# Reading a Mixed Surface: Mutations in a Binder for a VOC Domain-Containing Protein

How does a small protein hold a surface that is partly greasy and partly charged? The target, a VOC domain-containing protein, poses that problem. Greasy side chains want to be covered and shielded from water, while charged and polar ones want partners. A binder has to satisfy both kinds at once.

No one has measured binding here: structures and outcomes alike are computed by a structure prediction model.

Target sequence: MTFIRRFDHVGITVSDLEAVTAFFVSLGLEADRKMAVEGEFLDTVIGMTDARTEIVMLRPPGGGTTLELSSFTRPDHLPGSPAAPANELGLRNVAFEVHDLQAAVDHAVVDGYGLVGGIGEYEGEWRMAYVRGPEGIIVSLAERIEK

Starting binder, 94 residues: GRYVDIDEDEVRRYIEELNDPEVARRYLDALDELLDDERFEVIFYAFLAASGGLRVIQVAFRNKSDPNLIAALFLVYYEDGSVFYSRIKTFRIR

Predicted starting complex, target first:
Amino acid sequence: MTFIRRFDHVGITVSDLEAVTAFFVSLGLEADRKMAVEGEFLDTVIGMTDARTEIVMLRPPGGGTTLELSSFTRPDHLPGSPAAPANELGLRNVAFEVHDLQAAVDHAVVDGYGLVGGIGEYEGEWRMAYVRGPEGIIVSLAERIEK
Amino acid sequence: GRYVDIDEDEVRRYIEELNDPEVARRYLDALDELLDDERFEVIFYAFLAASGGLRVIQVAFRNKSDPNLIAALFLVYYEDGSVFYSRIKTFRIR
Repeated sequence: MTFIRRFDHVGITVSDLEAVTAFFVSLGLEADRKMAVEGEFLDTVIGMTDARTEIVMLRPPGGGTTLELSSFTRPDHLPGSPAAPANELGLRNVAFEVHDLQAAVDHAVVDGYGLVGGIGEYEGEWRMAYVRGPEGIIVSLAERIEK
Repeated sequence: GRYVDIDEDEVRRYIEELNDPEVARRYLDALDELLDDERFEVIFYAFLAASGGLRVIQVAFRNKSDPNLIAALFLVYYEDGSVFYSRIKTFRIR
């Protein structure tokens, strides 16, 4: 018997839901319409009383594992670590394969975001970079090198 | 997702089709100012039709004498022209 059936999604708590959504849409993810979540089910699952959040589900083109952006309106979000280096304990990044890494990096840079480091190559198979997105979210982007 | 390179006329048409006259005016004014400013040159005009009915316009200009100084118009909007997110910003890269 196995417990996990599939990797369903990753949740990210954010302060500015629209800005973070716009960033991921600019990378090619699909955004569902924003929705509010509150009530006893939410309170039970997250261990809070009278909580309310607004969410956007982000899906890669063609389906698959999603991101859930959540912005708390009750209670307000707590501060995070927007400058966290890659070796800070916890969830480090969300990672995507992209068609054209240099183009994705160029678009992120002209929108005021940057690289955590540089563009690297892994075993002649992949080009990779960490983009520091809105609110300090690290996005790992990788492009397969064609031979 | 991939961006498509577009031209100035296409950018203007997309902005004029917004169902938000204030944002449209702000973006057209910013575009006109930057195009008329001899200190800046356009890097690209780009368009992305994201799945789910959102569209993205990115327009970027670089200062000719200070190449780390970027002026960027970033716009995300629905197919019906309603604005989802808008940002016009001048900033230094690096």

On the target, the helices of the site offer Ala19, Ala22, Val25, Val109 and Val110 as greasy ground, with Glu18, Ser26, His107 and Asp111 among them. Nearby loops add Glu30, Asp32 and Arg33. The binder meets this surface mostly with its four strands and the loops around them. The starting binder is the first reference. Each design is compared with the current reference, and replaces it only if predicted to bind better.

## F44Y

Q: Assume F44Y were introduced into the reference. Is binding to the target predicted to drop?

A: No, it's predicted to stay level, so the reference is unchanged. Phe44, on the binder's first strand, packs against the target's His107 and Val110, and Tyr44 does the same. The likely reason is that both side chains are aromatic and similar in size. Elsewhere, binder Gln58 gains packing on Val110, while binder Phe91 loses its contact with Asp111.

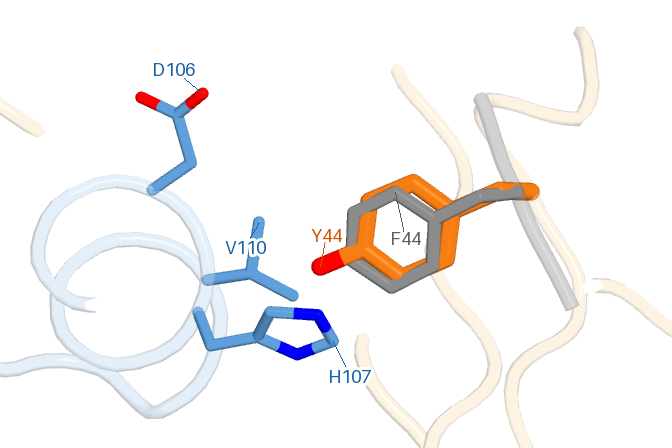
Close-up of F44Y, with the old side chain in gray, the new one in orange and the target's Asp106, His107 and Val110 in blue. These views use one predicted model apiece and draw its polar contacts as dashes; a bond that most other predictions lack is treated as absent in the text.

## L54H + F74Y

Q: How's binding affected by L54H + F74Y?

A: Negatively, with a large predicted loss, and the reference stays. In the reference, Leu54 on strand 2 packs on the target's Val25, and Phe74 on strand 3 covers Ala22, Ser26 and Asp111. With both mutations, the model finds no placement it trusts, so there are no new contacts to read. Both changes add polarity to greasy side chains, which may be part of the trouble, but the pair can't be separated here.

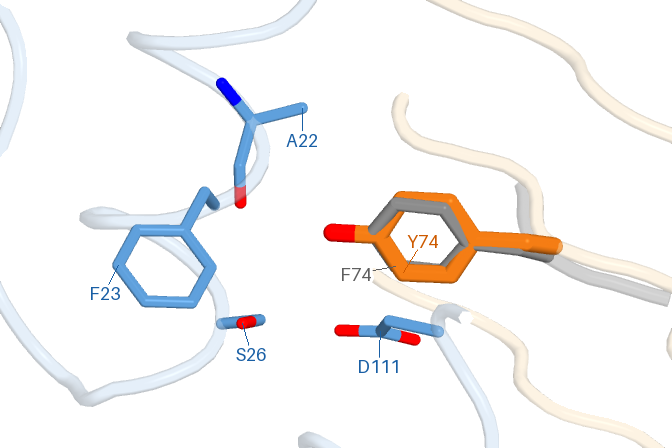
Close-up of F74Y with the target's Ala22, Phe23, Ser26 and Asp111.

## Y3R + L48V + F74L + Y78F

Q: Would you be able to tell me whether Y3R + L48V + F74L + Y78F damages the interface between this binder and the target?

A: Yes, binding likely suffers, and badly; the reference stays. Tyr3, in a loop near the start of the binder, hydrogen-bonds to the backbone of the target's Ser26 and packs on Ser26 and His107. Leu48 also packs on Ser26, Phe74 covers Ala22, Ser26 and Asp111, and Tyr78 lies against Arg33. The mutated binder has no reliable predicted position, so the contacts can't say which of the four mutations matters.

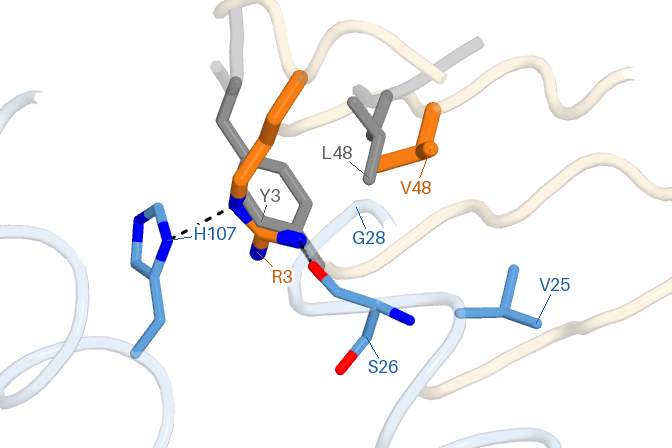
Close-up of Y3R and L48V with the target's Val25, Ser26, Gly28 and His107.

## Y3N + Y85H

Q: Assume Y3N + Y85H were introduced. Is binding to the target predicted to drop?

A: Yes, it's predicted to drop a long way, and the reference is kept. Tyr3 holds Ser26 and His107 as before, while Tyr85, on strand 4, packs on the target's Glu18, Ala19 and Ala22. The computed complex is too uncertain to show what Asn3 or His85 touches. Both replacements are smaller than tyrosine, so lost coverage is a reasonable suspicion, though the blame can't be divided.

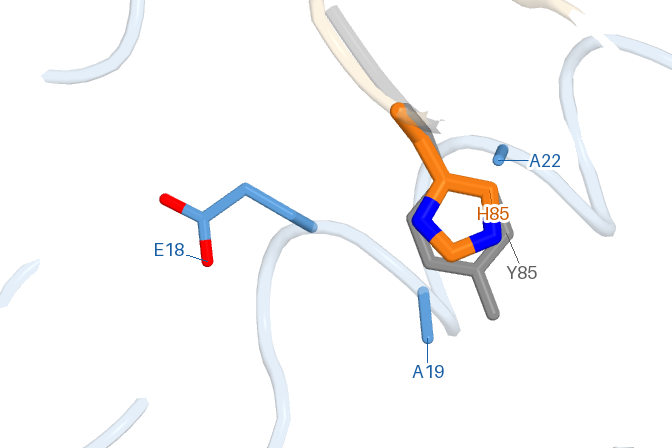
Close-up of Y85H with the target's Glu18, Ala19 and Ala22.

## Y85R

Q: How's binding affected by Y85R on its own?

A: Negatively, again by a large predicted margin, so the reference stays. Tyr85 packs on Glu18, Ala19 and Ala22. Arginine's positive charge might seem a good match for the target's Glu18, yet the model can't place this binder with confidence. Arginine has no aromatic ring to cover the two alanines, and that probably costs more than its charge could repay. Because this mutation stands alone, the predicted loss belongs to it.

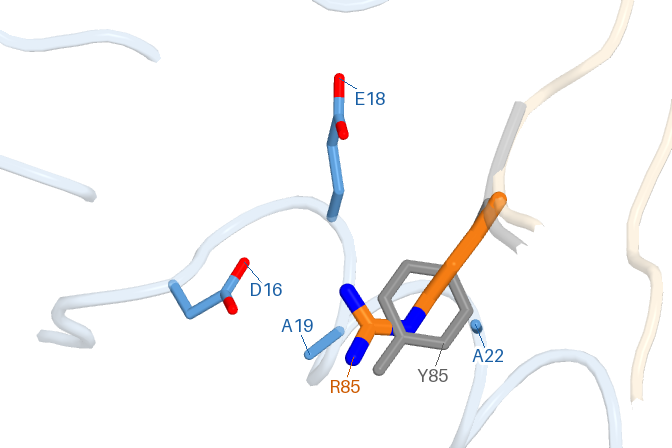
Close-up of Y85R with the target's Asp16, Glu18, Ala19 and Ala22.

## Y78W + K89Q

Q: Would you be able to tell me whether Y78W + K89Q damages the interface between this binder and the target?

A: No, it likely benefits binding, and both mutations carry forward into a new reference. On strand 3, Tyr78 packs on the target's Arg33, and Trp78 keeps that contact. On strand 4, Lys89 has no lasting contact, whereas Gln89 just grazes Asp111 and Gly112. Tryptophan's larger ring may cover the arginine better, but the two mutations arrive together and their shares are unknown.

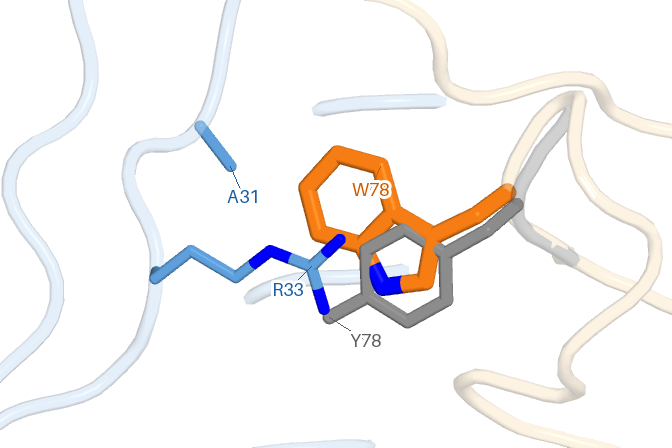
Close-up of Y78W with the target's Ala31 and Arg33.

## Y3W + N63H

Q: Assume Y3W + N63H were introduced. Is binding to the target predicted to drop?

A: No, it's predicted to rise, and both mutations join the reference. Trp3 does everything Tyr3 did: it hydrogen-bonds to the backbone of the target's Ser26 and packs on Ser26 and His107. Residue 63, on strand 2, has no steady contact with the target either as asparagine or as histidine. The larger aromatic side chain at position 3 is the likelier source of the predicted gain, though the contact list itself doesn't change.

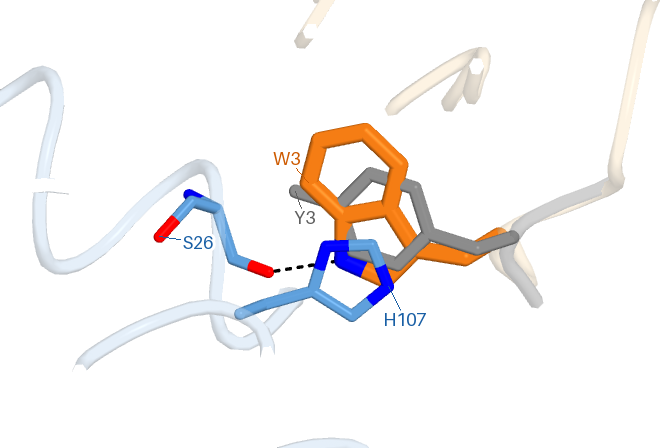
Close-up of Y3W with the target's Ser26 and His107.

## F74L

Q: How's binding affected by F74L, now made alone?

A: Positively, by prediction, and Leu74 enters the reference. The contacts make this a surprise. Phe74 packs on the target's Ala22, Ser26 and Asp111, while Leu74 keeps only Asp111, and binder Val76 loses its packing on Ala22. In exchange, binder Asp80 forms a salt bridge with the target's Arg33. That pairing of opposite charges may help, but the contacts don't fully explain the predicted gain.

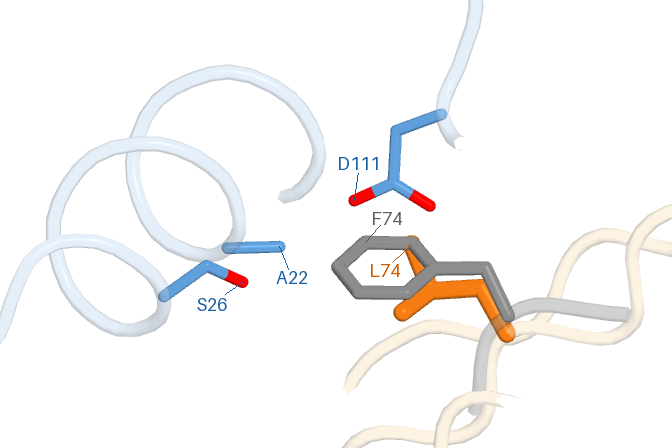
Close-up of F74L with the target's Ala22, Ser26 and Asp111.

## V11A + A50N + A72S + S82E

Q: Would you be able to tell me whether V11A + A50N + A72S + S82E damages the interface between this binder and the target?

A: No, binding is predicted to rise, and all four mutations are carried forward. Asn50, on strand 1, keeps Ala50's packing on the target's Glu30 and adds a hydrogen bond to the backbone of Leu29. Ser72, on strand 3, turns a faint touch on Val110 into a hydrogen bond to its backbone. Glu82, in a loop, forms a salt bridge with Arg33, which Ser82 only brushed. Binder Ser51 also gains a hydrogen bond to Glu30. Residue 11, on the first helix, touches nothing steadily before or after. New polar partners probably drive the predicted gain, but their shares are unknown.

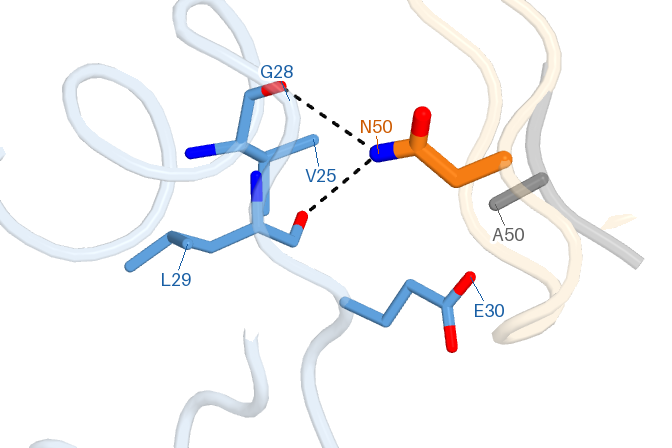
Close-up of A50N with the target's Val25, Gly28, Leu29 and Glu30.

## F44L + S72P

Q: Assume F44L + S72P were introduced. Is binding to the target predicted to drop?

A: Yes, it's predicted to drop sharply, and the reference stays. Phe44 packs on the target's His107 and Val110, but Leu44 has only a weak touch on His107. Ser72 loses its hydrogen bond to the backbone of Val110, since proline's side chain can't form one, and Pro72 merely skims Val110 and Asp111. Binder Gln89 also loses its hydrogen bond to the backbone of Asp111. Both sites lose contact, so neither mutation can take sole blame.

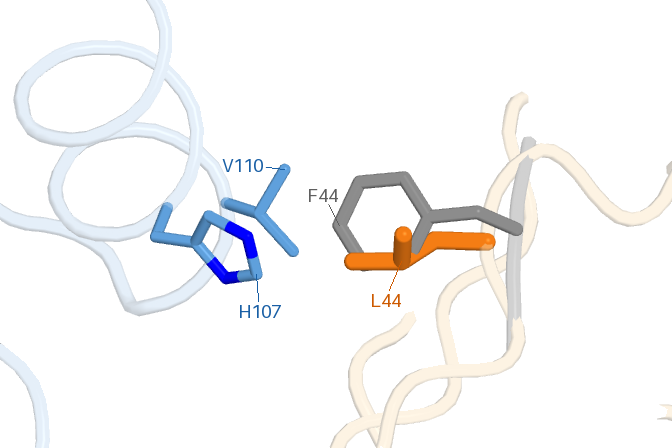
Close-up of F44L with the target's His107 and Val110.

## Y85D

Q: How's binding affected by Y85D?

A: Negatively: binding is predicted to be plainly weaker, and the reference stays. Asp85 still packs on the target's Glu18 but gives up Ala19 and Ala22. Binder Arg87 also loses its hydrogen bond to the backbone of Asp111. The small, charged side chain probably can't replace tyrosine's greasy ring over the alanines.

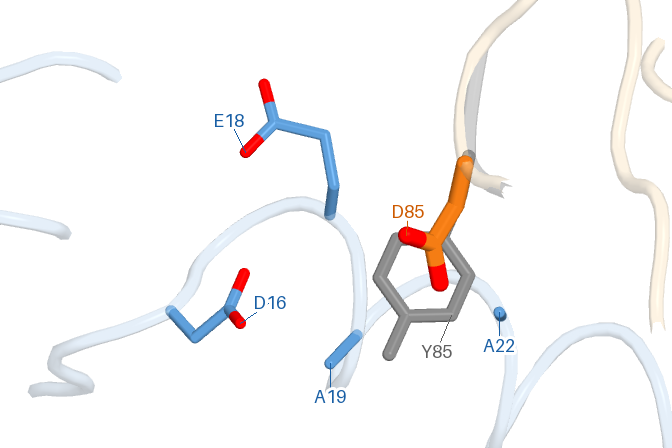
Close-up of Y85D with the target's Asp16, Glu18, Ala19 and Ala22.

## G1R + W3Q

Q: Would you be able to tell me whether G1R + W3Q damages the interface between this binder and the target?

A: Yes, binding likely suffers heavily, and the reference is kept. Trp3 loses its hydrogen bond to the backbone of the target's Ser26 and its packing on Ser26 and His107; Gln3 holds nothing steadily. Residue 1 has no lasting contact as glycine or arginine. Binder Val76 gains packing on Ala22, but Gln58 loses Val110 and Leu74 loses Asp111. The missing aromatic ring at position 3 is the likeliest cause, though G1R can't be ruled out.

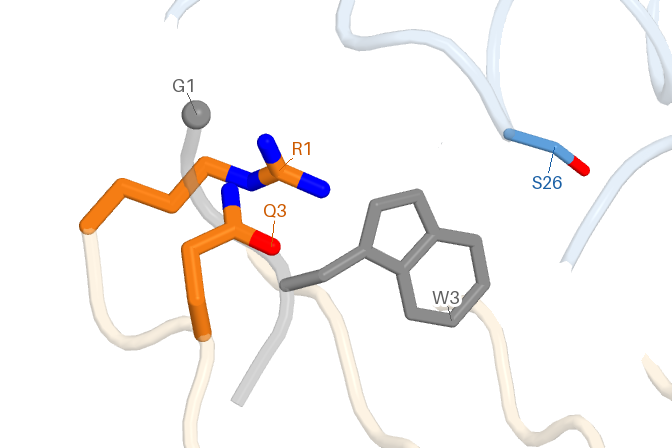
Close-up of W3Q and G1R with the target's Ser26, the old binder laid onto the new pose.

## Y85N

Q: Assume Y85N were introduced. Is binding to the target predicted to drop?

A: Yes, it's predicted to drop plainly, and the reference stays. Asn85 keeps the target's Glu18 and Ala22 but loses Ala19. Binder Arg87 gains a salt bridge with Asp111, while Gln58 loses its hydrogen bond to Asp111 and Leu74 its packing there. Asparagine is uncharged, so charge alone can't explain the weak predictions at this position; the missing ring is a better guess.

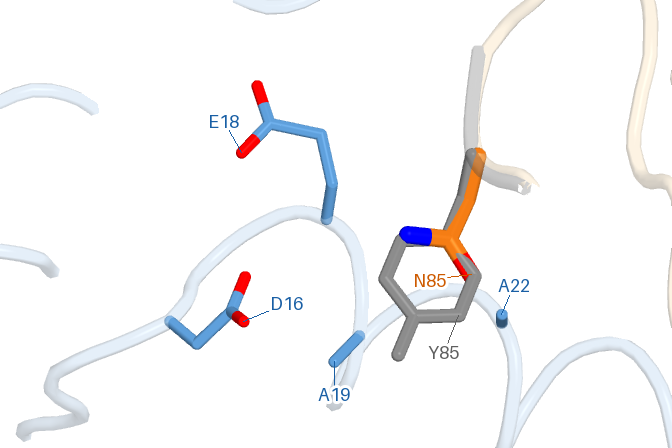
Close-up of Y85N with the target's Asp16, Glu18, Ala19 and Ala22.

## F44M + A60V + V76A + R87L

Q: How's binding affected by F44M + A60V + V76A + R87L?

A: Negatively, with a plain predicted loss, so the reference stays. Met44 keeps the target's His107 but loses Val110. Val60 has a fainter touch on Val110 than Ala60, and Ala76 loses Val76's slight contact with Ala22. Leu87 can't form Arg87's hydrogen bonds to the backbone of Asp111 and to Tyr113. Binder Leu48 loses Ser26, and Gln58 loses its hold on His107. New hydrogen bonds to Glu30 and the backbone of Ala31 don't appear to make up for this. No single mutation can be singled out.

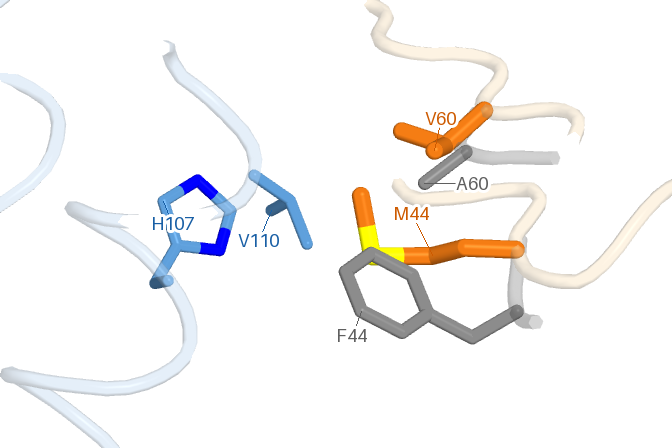
Close-up of F44M and A60V with the target's His107 and Val110.

## L54S + S72Q

Q: Would you be able to tell me whether L54S + S72Q damages the interface between this binder and the target?

A: Yes, binding likely suffers, by a large margin, and the reference stands. Leu54 packs on the target's Val25; the smaller, polar Ser54 only grazes Val25, Leu29 and Glu30. Gln72 trades a hydrogen bond to the backbone of Val110 for one to Asp111. The backbones of binder Ser51 and Gly52 now hydrogen-bond to Glu30, but Asn50 loses its bond to the backbone of Leu29, and Gln58 loses its hold on His107. The two mutations' effects can't be separated.

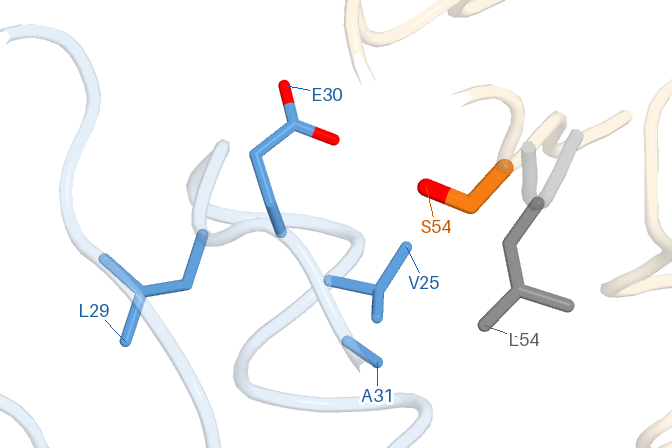
Close-up of L54S with the target's Val25, Leu29, Glu30 and Ala31.

## The Final Design

The best design is the reference set by V11A + A50N + A72S + S82E, which also carries Y78W, K89Q, Y3W, N63H and F74L. It is predicted to bind far better than the starting binder, and the model is confident in its interface.

Final binder: GRWVDIDEDEARRYIEELNDPEVARRYLDALDELLDDERFEVIFYAFLANSGGLRVIQVAFRHKSDPNLIASLLLVYWEDGEVFYSRIQTFRIR

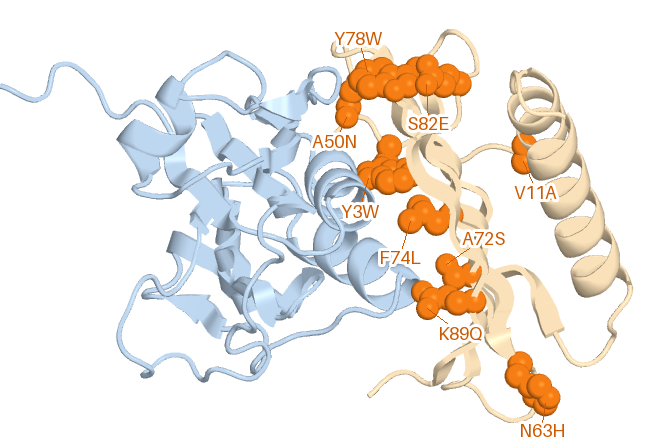
The whole final complex, with the target in pale blue, the binder in pale orange and the side chains that differ from the start as orange spheres.

## What This Target Wants from a Binder

The predictions favor broad aromatic side chains at several greasy patches. The clearest case is position 85, over Glu18, Ala19 and Ala22: arginine, aspartate and asparagine each weaken predicted binding on their own, so tyrosine is worth keeping. Position 3, at Ser26 and His107, appears to want tyrosine or, better, tryptophan; every polar replacement there is predicted to do badly, though always alongside other mutations. Position 44 accepts phenylalanine or tyrosine, while leucine and methionine appear only in combinations predicted to be weaker.

Bigger is not always better. Leucine is favored over phenylalanine at position 74 when that change is made alone, and it looks suited to position 54 against Val25, where histidine and serine both occur in pairs predicted to fail. Tryptophan at position 78 is a promising cover for Arg33.

Around these patches, the predictions favor polar side chains with definite partners: Asn50 for the backbone of Leu29, Ser72 for the backbone of Val110, acids at 80 and 82 for Arg33, and Arg87 for the backbone of Asp111 and for Tyr113. Gln58 is also worth preserving for His107 and Asp111. Most of this polar evidence comes from combined mutations, so it is suggestive rather than settled.

What the predictions advise against, then, is trading a well-packed ring at position 85 for a small or charged side chain, even when the charge seems to suit a neighbor, and, more tentatively, giving up the hydrogen bond at position 72 by using proline.